Nanobody design against a bacterial abasic site processing protein

A proline in a loop near the C-terminus of the target, a bacterial abasic site processing protein, lay at the heart of the site examined here. The binder was a nanobody (VHH). All structures and effects on binding described below were computed, and none was measured.

Target sequence: MCGRYSFAPDLKIVNEHYDISVNDDDLTPNYNCAPSQLLPVITNDKSISFNFFRWGLIPFWAKDISIGNKLINARSETILEKPSFRNAFRQRRCLVPADAFYEWKQEVKEKIPYRIFLKNQNIFSMAGIWEKCKLPNGETIFSFAIITTQPNTLMTKIHNRMPVILDKKGEDLWINNTDEKELTNLLKPFPAEQMTAYRISNLVNSPRNNSPKIIEPIADNSLFN

Starting nanobody: QVQLQESGGGLVQAGGSLRLSCAASGRTSSIILMAWFRQTPGKEREFVAAIEWNRGRTLYADSVKGRLTISRGNAKNTVSLQMNVLKPDDTAVYYCAASSSNFILGKPYWGQGTQVTVSS

Computed backbone of the complex, before any changes:
């Protein structure tokens, strides 16, 4: 399950990558993007700026927001079969910007967090889907889920799932294309040789922590020769 | 199998400057992150600065922001730590560290360290 990422880039890089204009007031560095937060996305409805949607997809038929806690990811293998996801896949897609994501490797008695990112690219987009829900209390909620896929050879060392990461052409197709076969073909693992990872501290474990200390590398002397 | 060699340490007056260098050799294509740590006697190593190898993103400890600068060195497979406005509290052994894709468990390579002494 892909449940944490960071988006704390230089704004100049963001504006160049997405060909948009964003200022300091619109985008706050977030080293610990977590479920239930309002996070920046780029939607397929011709937005020229970021929209801020709740992470955890709330289907249009939902009676309250609690179901979103269980719908943070959509598995690419079943996305067209799931009632909560299939219409959003066809009609309501988004890019989820990140500069890294986090995963925990299960060891015998502990989970070890890793920061995972692209070797030669400062930011990237994960493939997402979104939904608009009008709750019974009259409140309108916009929410999203991140699409996951099978791990590549790097990720198999850490976890059994990974987010769908899009290259520049894939970003354009994901937002602008309506061909279901072409969209489905984008939902594959990103090449492992373009990715890398390093161990970070348990500061990331609490979603309340939002500090650059989260991405500091660990000095672990216990395994030195 | 990465070997790291620090250089550039020494004695300097308070307010002075030093430039540390770290050269990496061996299987350097696997390096993903280079960092500086420092250690005073009786204390644990503390983080000083890091640079992501290919992306160039830098990170600094609060105690050194604005005074120390990490960068890629002029020579291939090197990093530098430019140290300005040095204080007696900066006195420590400075260690270069490299994180490698071959050690996903966060097992870094370490240099032997270089002494920096800042006199009043």
């Amino acid at each position: 399950m892909c449940g944490r990422y960071s988006f704390a880039p230089d704004l100049k890089i963001v504006n160049e990558h997405y060909d948009i204009s964003v200022n300091d007031d619109d985008l706050t560095p977030n080293y610990n993007c977590a479920p239930s937060q309002l996070l920046p996305v780029i939607t397929n409805d011709k937005s020229i700026s970021f929209n801020f949607f709740r992470w955890g997809l709330i289907p249009f038929w939902a009676k309250d927001i609690s179901i979103g806690n269980k719908l943070i990811n959509a598995r690419s293998e079943t996305i067209l079969e799931k009632p909560s996801f299939r219409n959003a896949f066809r009609q309501r897609r988004c890019l989820v910007p990140a500069d890294a994501f986090y995963e925990w490797k299960q060891e015998v008695k502990e989970k070890i967090p890793y920061r995972i990112f692209l070797k030669n690219q400062n930011i990237f987009s994960m493939a997402g889907i979104w939904e608009k829900c009008k709750l019974p209390n009259g409140e309108t909620i916009f929410s999203f889920a991140i699409i996951t896929t099978q791990p590549n050879t790097l990720m198999t060392k850490i976890h059994n799932r990974m987010p769908v990461i899009l290259d520049k052409k894939g970003e354009d197709l994901w937002i602008n294309n309506t061909d279901e076969k072409e969209l489905t073909n984008l939902l594959k693992p990103f090449p492992a040789e373009q990715m890398t990872a390093y161990r970070i501290s348990n500061l990331v474990n609490s979603p309340r922590n939002n500090s650059p200390k989260i991405i500091e590398p660990i000095a672990d002397n216990s395994l030195f020769n | 199998q990465v070997q790291l060699q620090e250089s550039g340490g020494g004695l300097v007056q308070a307010g002075g400057s030093l430039r540390l260098s770290c050269a990496a050799s061996g299987r350097t294509s696997s390096i993903i992150l280079m960092a500086w740590f420092r250690q005073t006697p009786g204390k644990e190593r503390e983080f000083v600065a890091a640079i992501e190898w290919n992306r160039g993103r830098t990170l600094y400890a609060d105690s050194v922001k604005g005074r120390l600068t990490i960068s890629r060195g002029n020579a291939k497979n090197t990093v530098s730590l430019q140290m300005n406005v040095l204080k007696p509290d900066d006195t420590a052994v400075y260690y270069c560290a490299a994180s490698s894709s071959n050690f996903i468990l966060g097992k870094p390579y370490w240099g032997q360290g270089t002494q920096v002494t800042v006199s009043s």

Residues are numbered sequentially along each chain, without an antibody numbering scheme. At the start, that proline, target P217, was surrounded by binder L33, F47 and A50. Binder framework residues F37 and W110 rested against target A219. CDR2 faced a polar patch that included target D99, R115 and N122, while CDR3 reached toward target Y114, L154 and A197. Each variant was made from the best design so far, called the parent, and compared with it.

Variant 1. E52V, in CDR2, left predicted binding about the same. Binder E52 had formed a salt bridge with target R115, whereas valine lay against target F117 and K119. The pose shifted: binder R57 and L59 picked up contacts with target F117 and Y198, while binder I32 and L33 lost theirs with target T196, Y198 and P217. The new packing may have offset what was given up. The parent was retained.

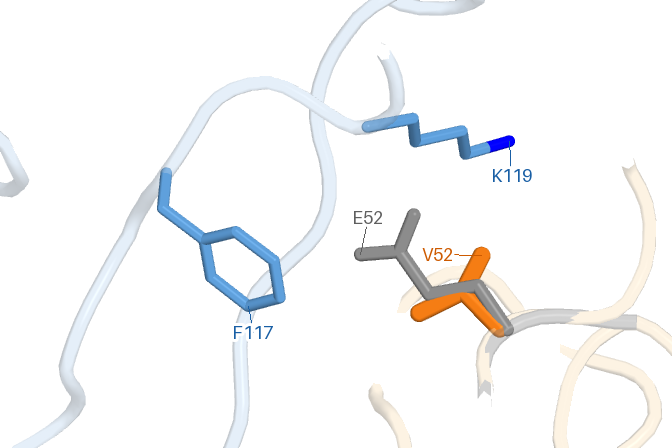
E52V beside target F117 and K119, with the old binder laid onto the new pose; the old side chain is gray, the new one orange and target residues blue. These views use one predicted model apiece and draw its polar contacts as dashes; the text goes by what most predictions agree on, which may be fewer bonds.

Variant 2. A35W+G106Y, in CDR1 and CDR3, was predicted to diminish binding. Binder A35 had only grazed target P217, and G106 had made no lasting contact. The variant could not be placed reliably on the target. Both edits put large rings where there had been little or no side chain, so crowding was plausible, but their effects could not be separated. Neither was kept.

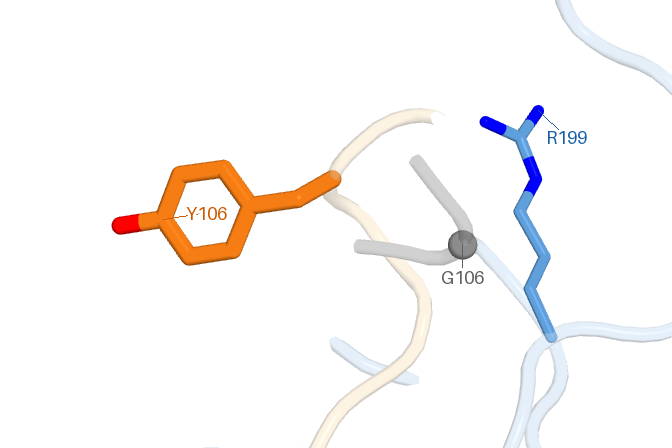
G106Y near target R199, with the variant laid onto the earlier design's pose.

Variant 3. L59E+K107S, in CDR2 and CDR3, underperformed in silico. Binder L59 had rested against target I215 and E216, while K107 had only brushed target L223 and F224. No dependable pose emerged. A carboxylate next to target E216 was a likely source of repulsion, although this pair alone could not establish that. The parent stood.

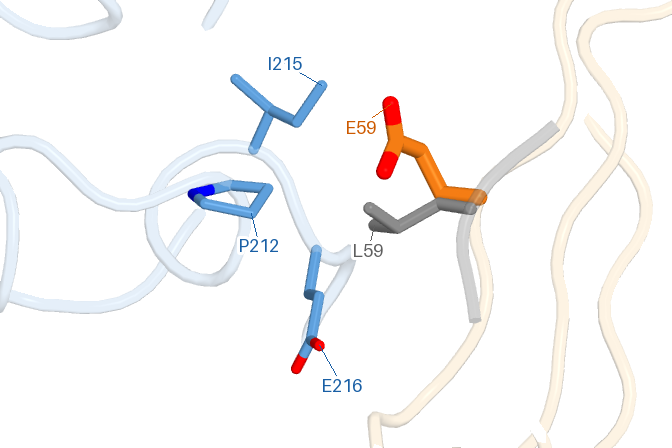
L59E with target P212, I215 and E216.

Variant 4. Y109W, in CDR3, gave a predicted loss. Binder Y109 had no persistent contact with the target, and the tryptophan variant's placement was uncertain, so the contacts did not explain the result. The edit was dropped.

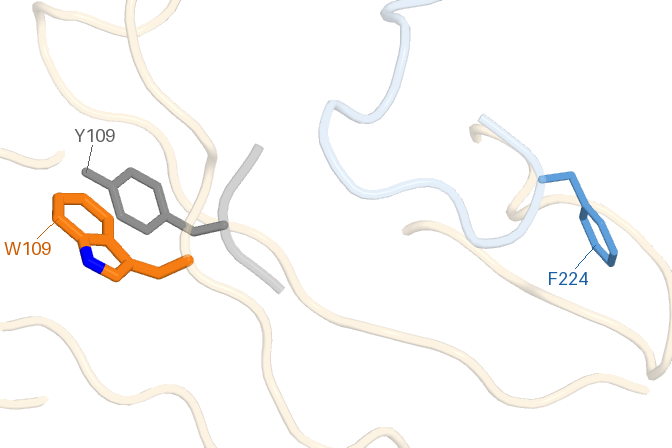
Y109W near target F224.

Variant 5. With R55D+L59I, both in CDR2, predicted binding was reduced. Binder R55 had hydrogen-bonded to the backbone of target D99, Q121 and N122 and lain against F117, K119 and N122. Aspartate is much shorter and cannot donate those bonds, while isoleucine changes the shape presented to target I215 and E216. Without a reliable pose, either edit could have been responsible. Both were discarded.

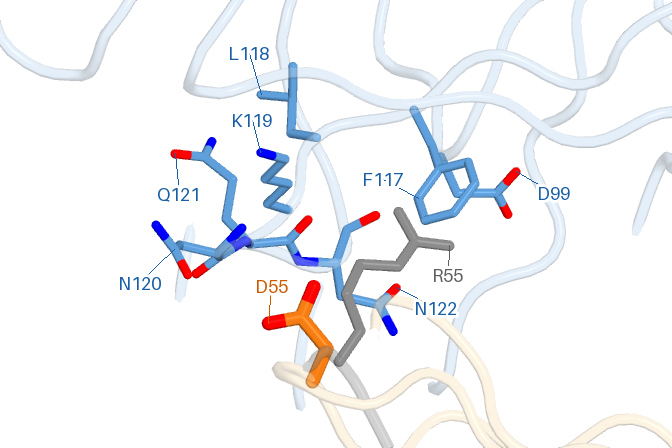
R55D with target D99 and the stretch from F117 to N122.

Variant 6. R57H, in CDR2, made no appreciable difference to predicted binding. Binder R57 had formed a salt bridge with target D99 and a hydrogen bond to the backbone of target A8, but it also sat near the like charge of target R115. Histidine instead touched and hydrogen-bonded to target N122. The new bond and relief from repulsion may have balanced the lost salt bridge. The parent stayed in place.

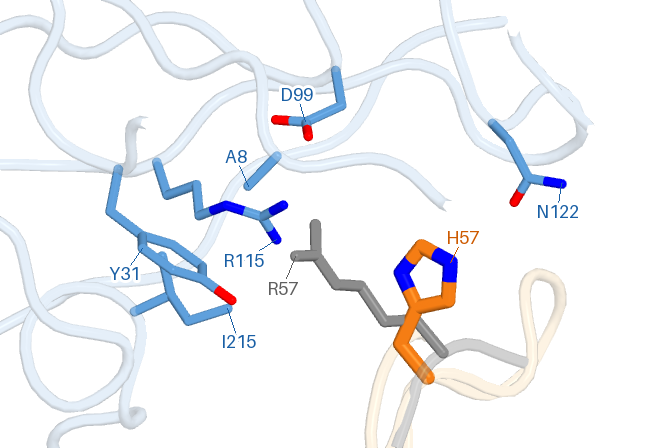
R57H with target A8, D99, R115 and N122.

Variant 7. I32R+K107E, in CDR1 and CDR3, produced a large predicted loss. Binder I32 had sat against target T196, and K107 had been at the fringe of the interface. No trustworthy pose was found. Arginine may have been a poor fit for a compact contact near target K119, but the charge reversal at binder position 107 could also have contributed. Neither edit was carried forward.

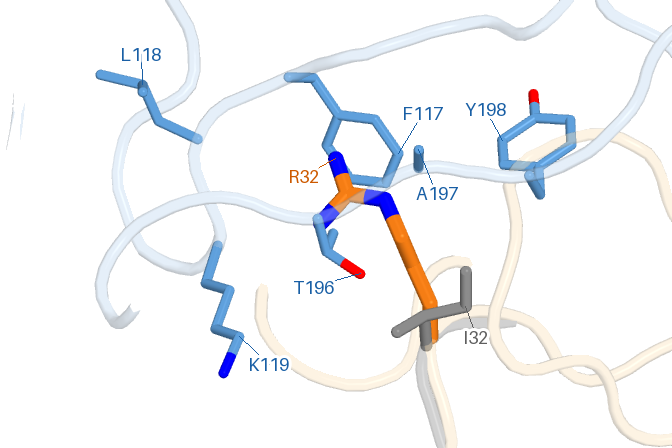
I32R near target K119, T196 and Y198, with the variant laid onto the earlier design's pose.

Variant 8. I104G, in CDR3, was predicted to boost binding. Binder I104 had contacted target L154 and A197, whereas glycine only skimmed target Y114, A197 and Y198. However, the neighboring binder F103 now lay against target L154 and K157, and binder E52 gained contact with target F117. Removing a branched side chain probably gave the loop the room or flexibility to bring its phenylalanine onto the surface. This variant became the parent.

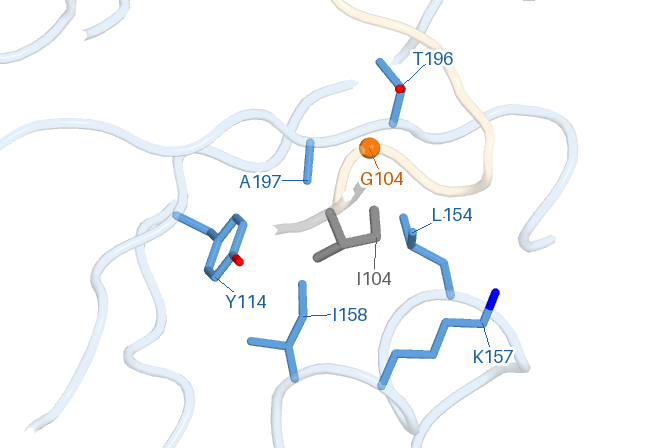
I104G with target Y114, L154, K157 and A197.

Variant 9. S101R, in CDR3, sharply reduced predicted binding. Binder S101 had made no consistent target contact, and the variant had no well-defined pose. A long cation near target K119 might have been unfavorable, but the contacts offered no direct explanation. The edit was set aside.

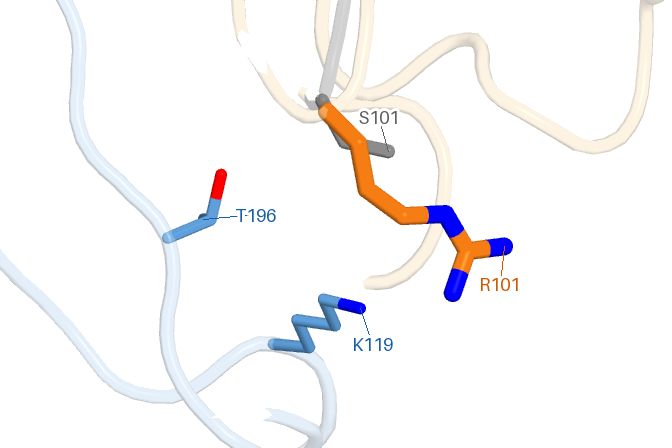
S101R near target K119 and T196.

Variant 10. With R57E, in CDR2, predicted binding was essentially unchanged. The salt bridge from binder R57 to target D99 disappeared, as did its like-charge approach to target R115, and glutamate hydrogen-bonded to target N122. Binder E52 also lost contact with target F117. Since arginine, histidine and glutamate all fared similarly, this position seemed to need no particular charge. The parent was retained.

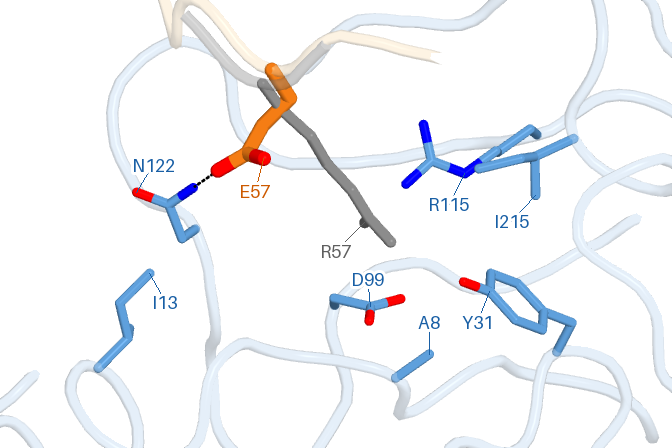
R57E with target D99, R115 and N122.

Variant 11. L105T, in CDR3, performed on a par with the parent in silico. Binder L105 had lain against target Y114, K157 and I158, and the smaller, more polar threonine kept no regular contact. Binder F103 took up contact with target Y114 and I158, which suggested that either hydrophobic side chain could cover this patch. The edit was not adopted.

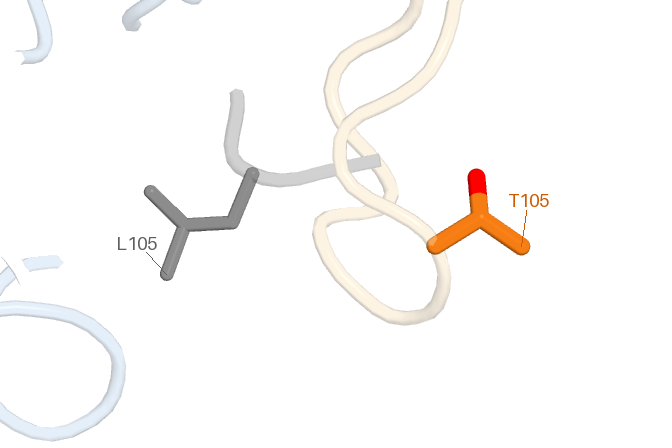
L105T, with the old binder laid onto the new pose and no target residue close enough to be drawn.

Variant 12. L59E, in CDR2, was predicted to diminish binding greatly. The leucine had covered target I215 and E216, and with glutamate the binder could not be positioned with confidence. Made alone, the edit supported the suspicion raised by variant 3: a negative charge probably suited neither the hydrophobic I215 nor the acidic E216. The parent stood.

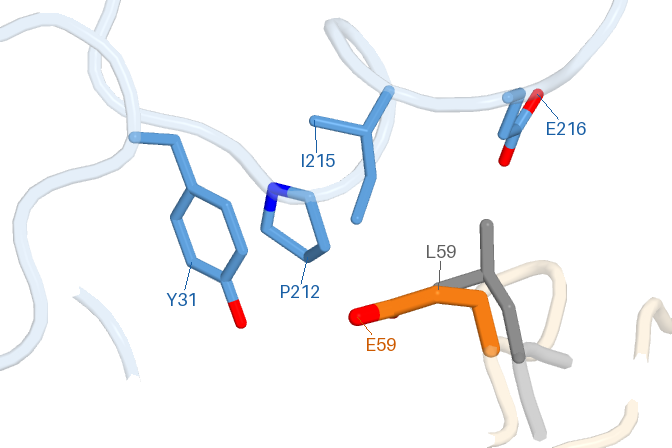
L59E with target Y31, P212, I215 and E216.

Variant 13. I32H+G104V, in CDR1 and CDR3, resulted in a predicted loss. Histidine kept the isoleucine's contact with target T196 and also touched and hydrogen-bonded to target K119. Valine reached target Y114 and I158, and binder N54 met target N120. However, binder F103 came away from target L154 and K157, and binder L105 from target Y114. Branching at position 104 may have undone the loop arrangement of variant 8, though the histidine's share was unknown. Both edits were dropped.

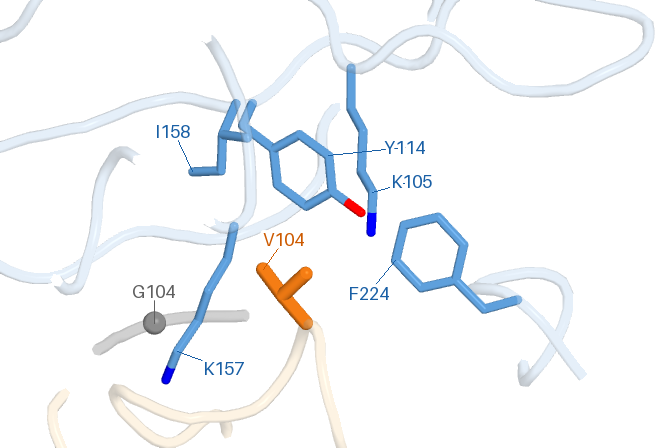
G104V with target Y114, K157 and I158, with the old binder laid onto the new pose.

Variant 14. L59N, in CDR2, had little effect on predicted binding. Asparagine kept the leucine's contact with target I215, lost the one with E216 and added a hydrogen bond to the backbone of target P212. A neutral polar group was thus tolerated, pointing to charge as the likelier problem with glutamate. The parent remained the same.

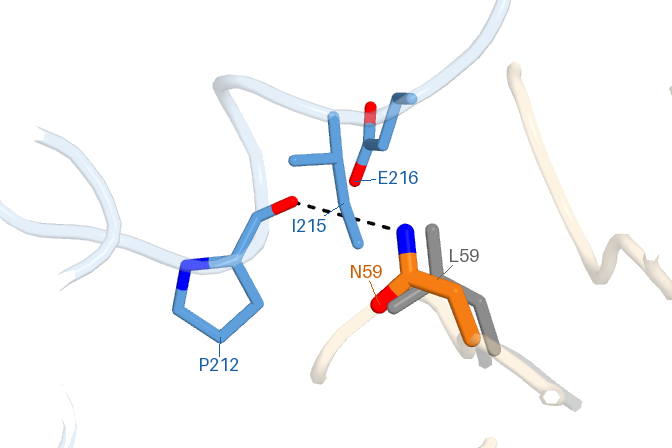
L59N with target P212, I215 and E216.

Variant 15. R55L+K107A, in CDR2 and CDR3, outperformed the parent in silico. Leucine stayed against target N120, Q121 and N122, giving up the arginine's backbone hydrogen bonds, its contacts with F117 and K119, and its proximity to the positive R115. Binder position 107 moved from target L223 to D220. Elsewhere, binder R57 lost its salt bridge with target D99, and binder E52 its contact with F117. Less electrostatic repulsion may have outweighed these losses, but neither edit was tested alone. Both were carried into the new parent.

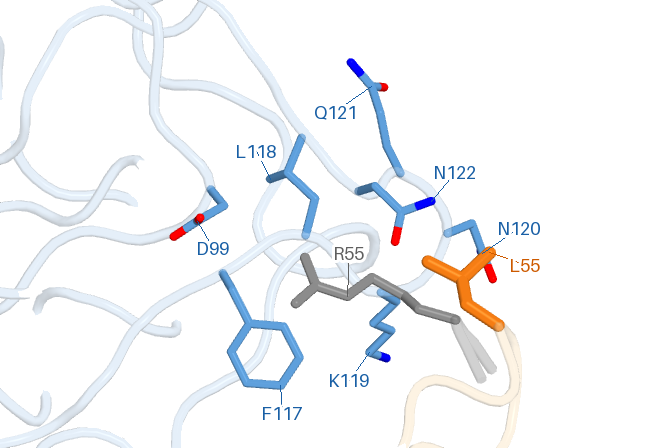
R55L with target D99, F117 and the loop from K119 to N122.

Variant 16. R57Y+G104I, in CDR2 and CDR3, led to a steep predicted loss. In the parent, binder R57 had hydrogen-bonded to target N122, and G104 had lain lightly by target Y114, A197 and Y198. The variant's pose was unresolved. Restoring isoleucine reversed an earlier predicted gain, but the starting design had accommodated it, so the bulky tyrosine or the combination may also have mattered. Neither edit was kept.

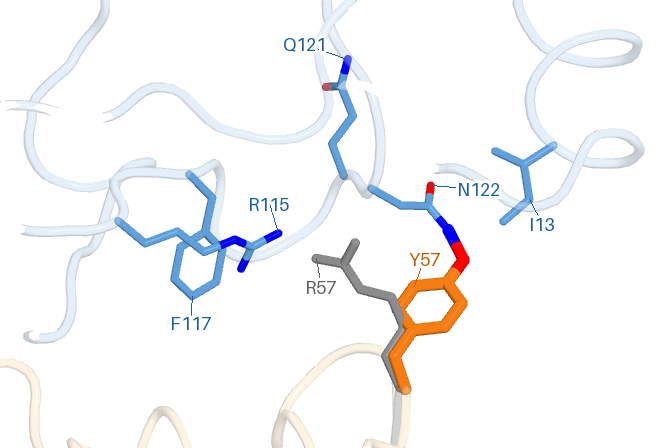
R57Y with target R115, F117, Q121 and N122.

Variant 17. S99Y, in CDR3, greatly improved predicted binding. Binder S99 had made no stable contact, whereas tyrosine lay against target P217 and hydrogen-bonded to the backbone of target I218. Binder L55 also gained contact with target K119. Aromatic rings pair well with proline, and tyrosine probably filled unused space while its hydroxyl secured the adjacent backbone. This variant became the parent.

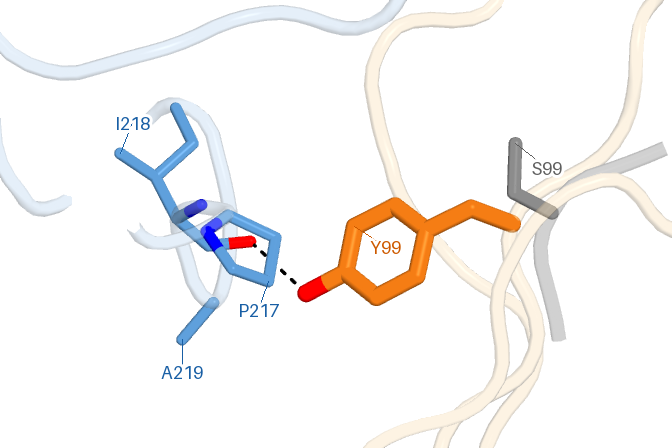
S99Y with target P217, I218 and A219.

The best design overall was variant 17, which carried R55L+S99Y+I104G+K107A. It far outperformed the starting nanobody in silico, and its interface was modelled with confidence.

Final nanobody: QVQLQESGGGLVQAGGSLRLSCAASGRTSSIILMAWFRQTPGKEREFVAAIEWNLGRTLYADSVKGRLTISRGNAKNTVSLQMNVLKPDDTAVYYCAAYSSNFGLGAPYWGQGTQVTVSS

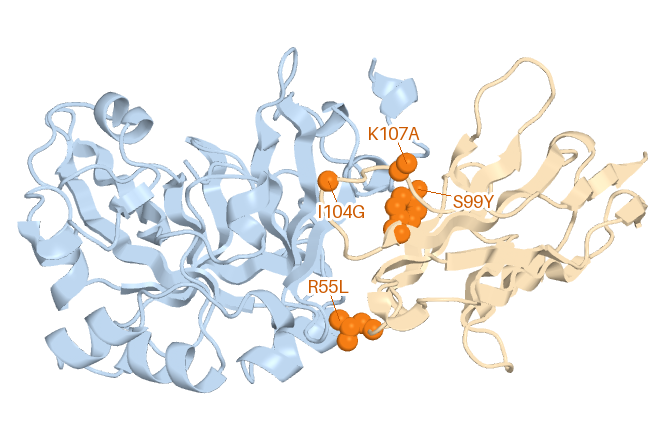
The whole final complex, with the target pale blue, the binder pale orange and the side chains that differ from the start as orange spheres.

Above all, the predictions favored close, largely hydrophobic coverage of the target stretch from I215 to A219. Binder L33, F47, A50 and Y99 enclosed P217, with the tyrosine also bonding to the I218 backbone, while binder F37, P108 and W110 covered A219. Of these, only position 99 was varied. Against target I215 and E216, binder position 59 suited leucine or neutral asparagine, and glutamate was strongly disfavored.

In CDR3, the predictions favored glycine at position 104, apparently because it let binder F103 reach the surface around target K157. At the polar patch, they favored leucine at binder position 55, along target K119 to N122, though only in combination with alanine at 107. Binder position 57 accepted polar side chains of either charge that could bond to target N122, and neither starting salt bridge appeared essential. Binder I32, against target T196 and Y198, was never bettered.

Besides an acid at binder position 59, the predictions argued against arginine at 101 and tryptophan at 109. Less certainly, because the edits came in pairs, they disfavored branched side chains at 104, arginine or histidine at 32, aspartate at 55, tyrosine at 57, and large rings at 35 and 106.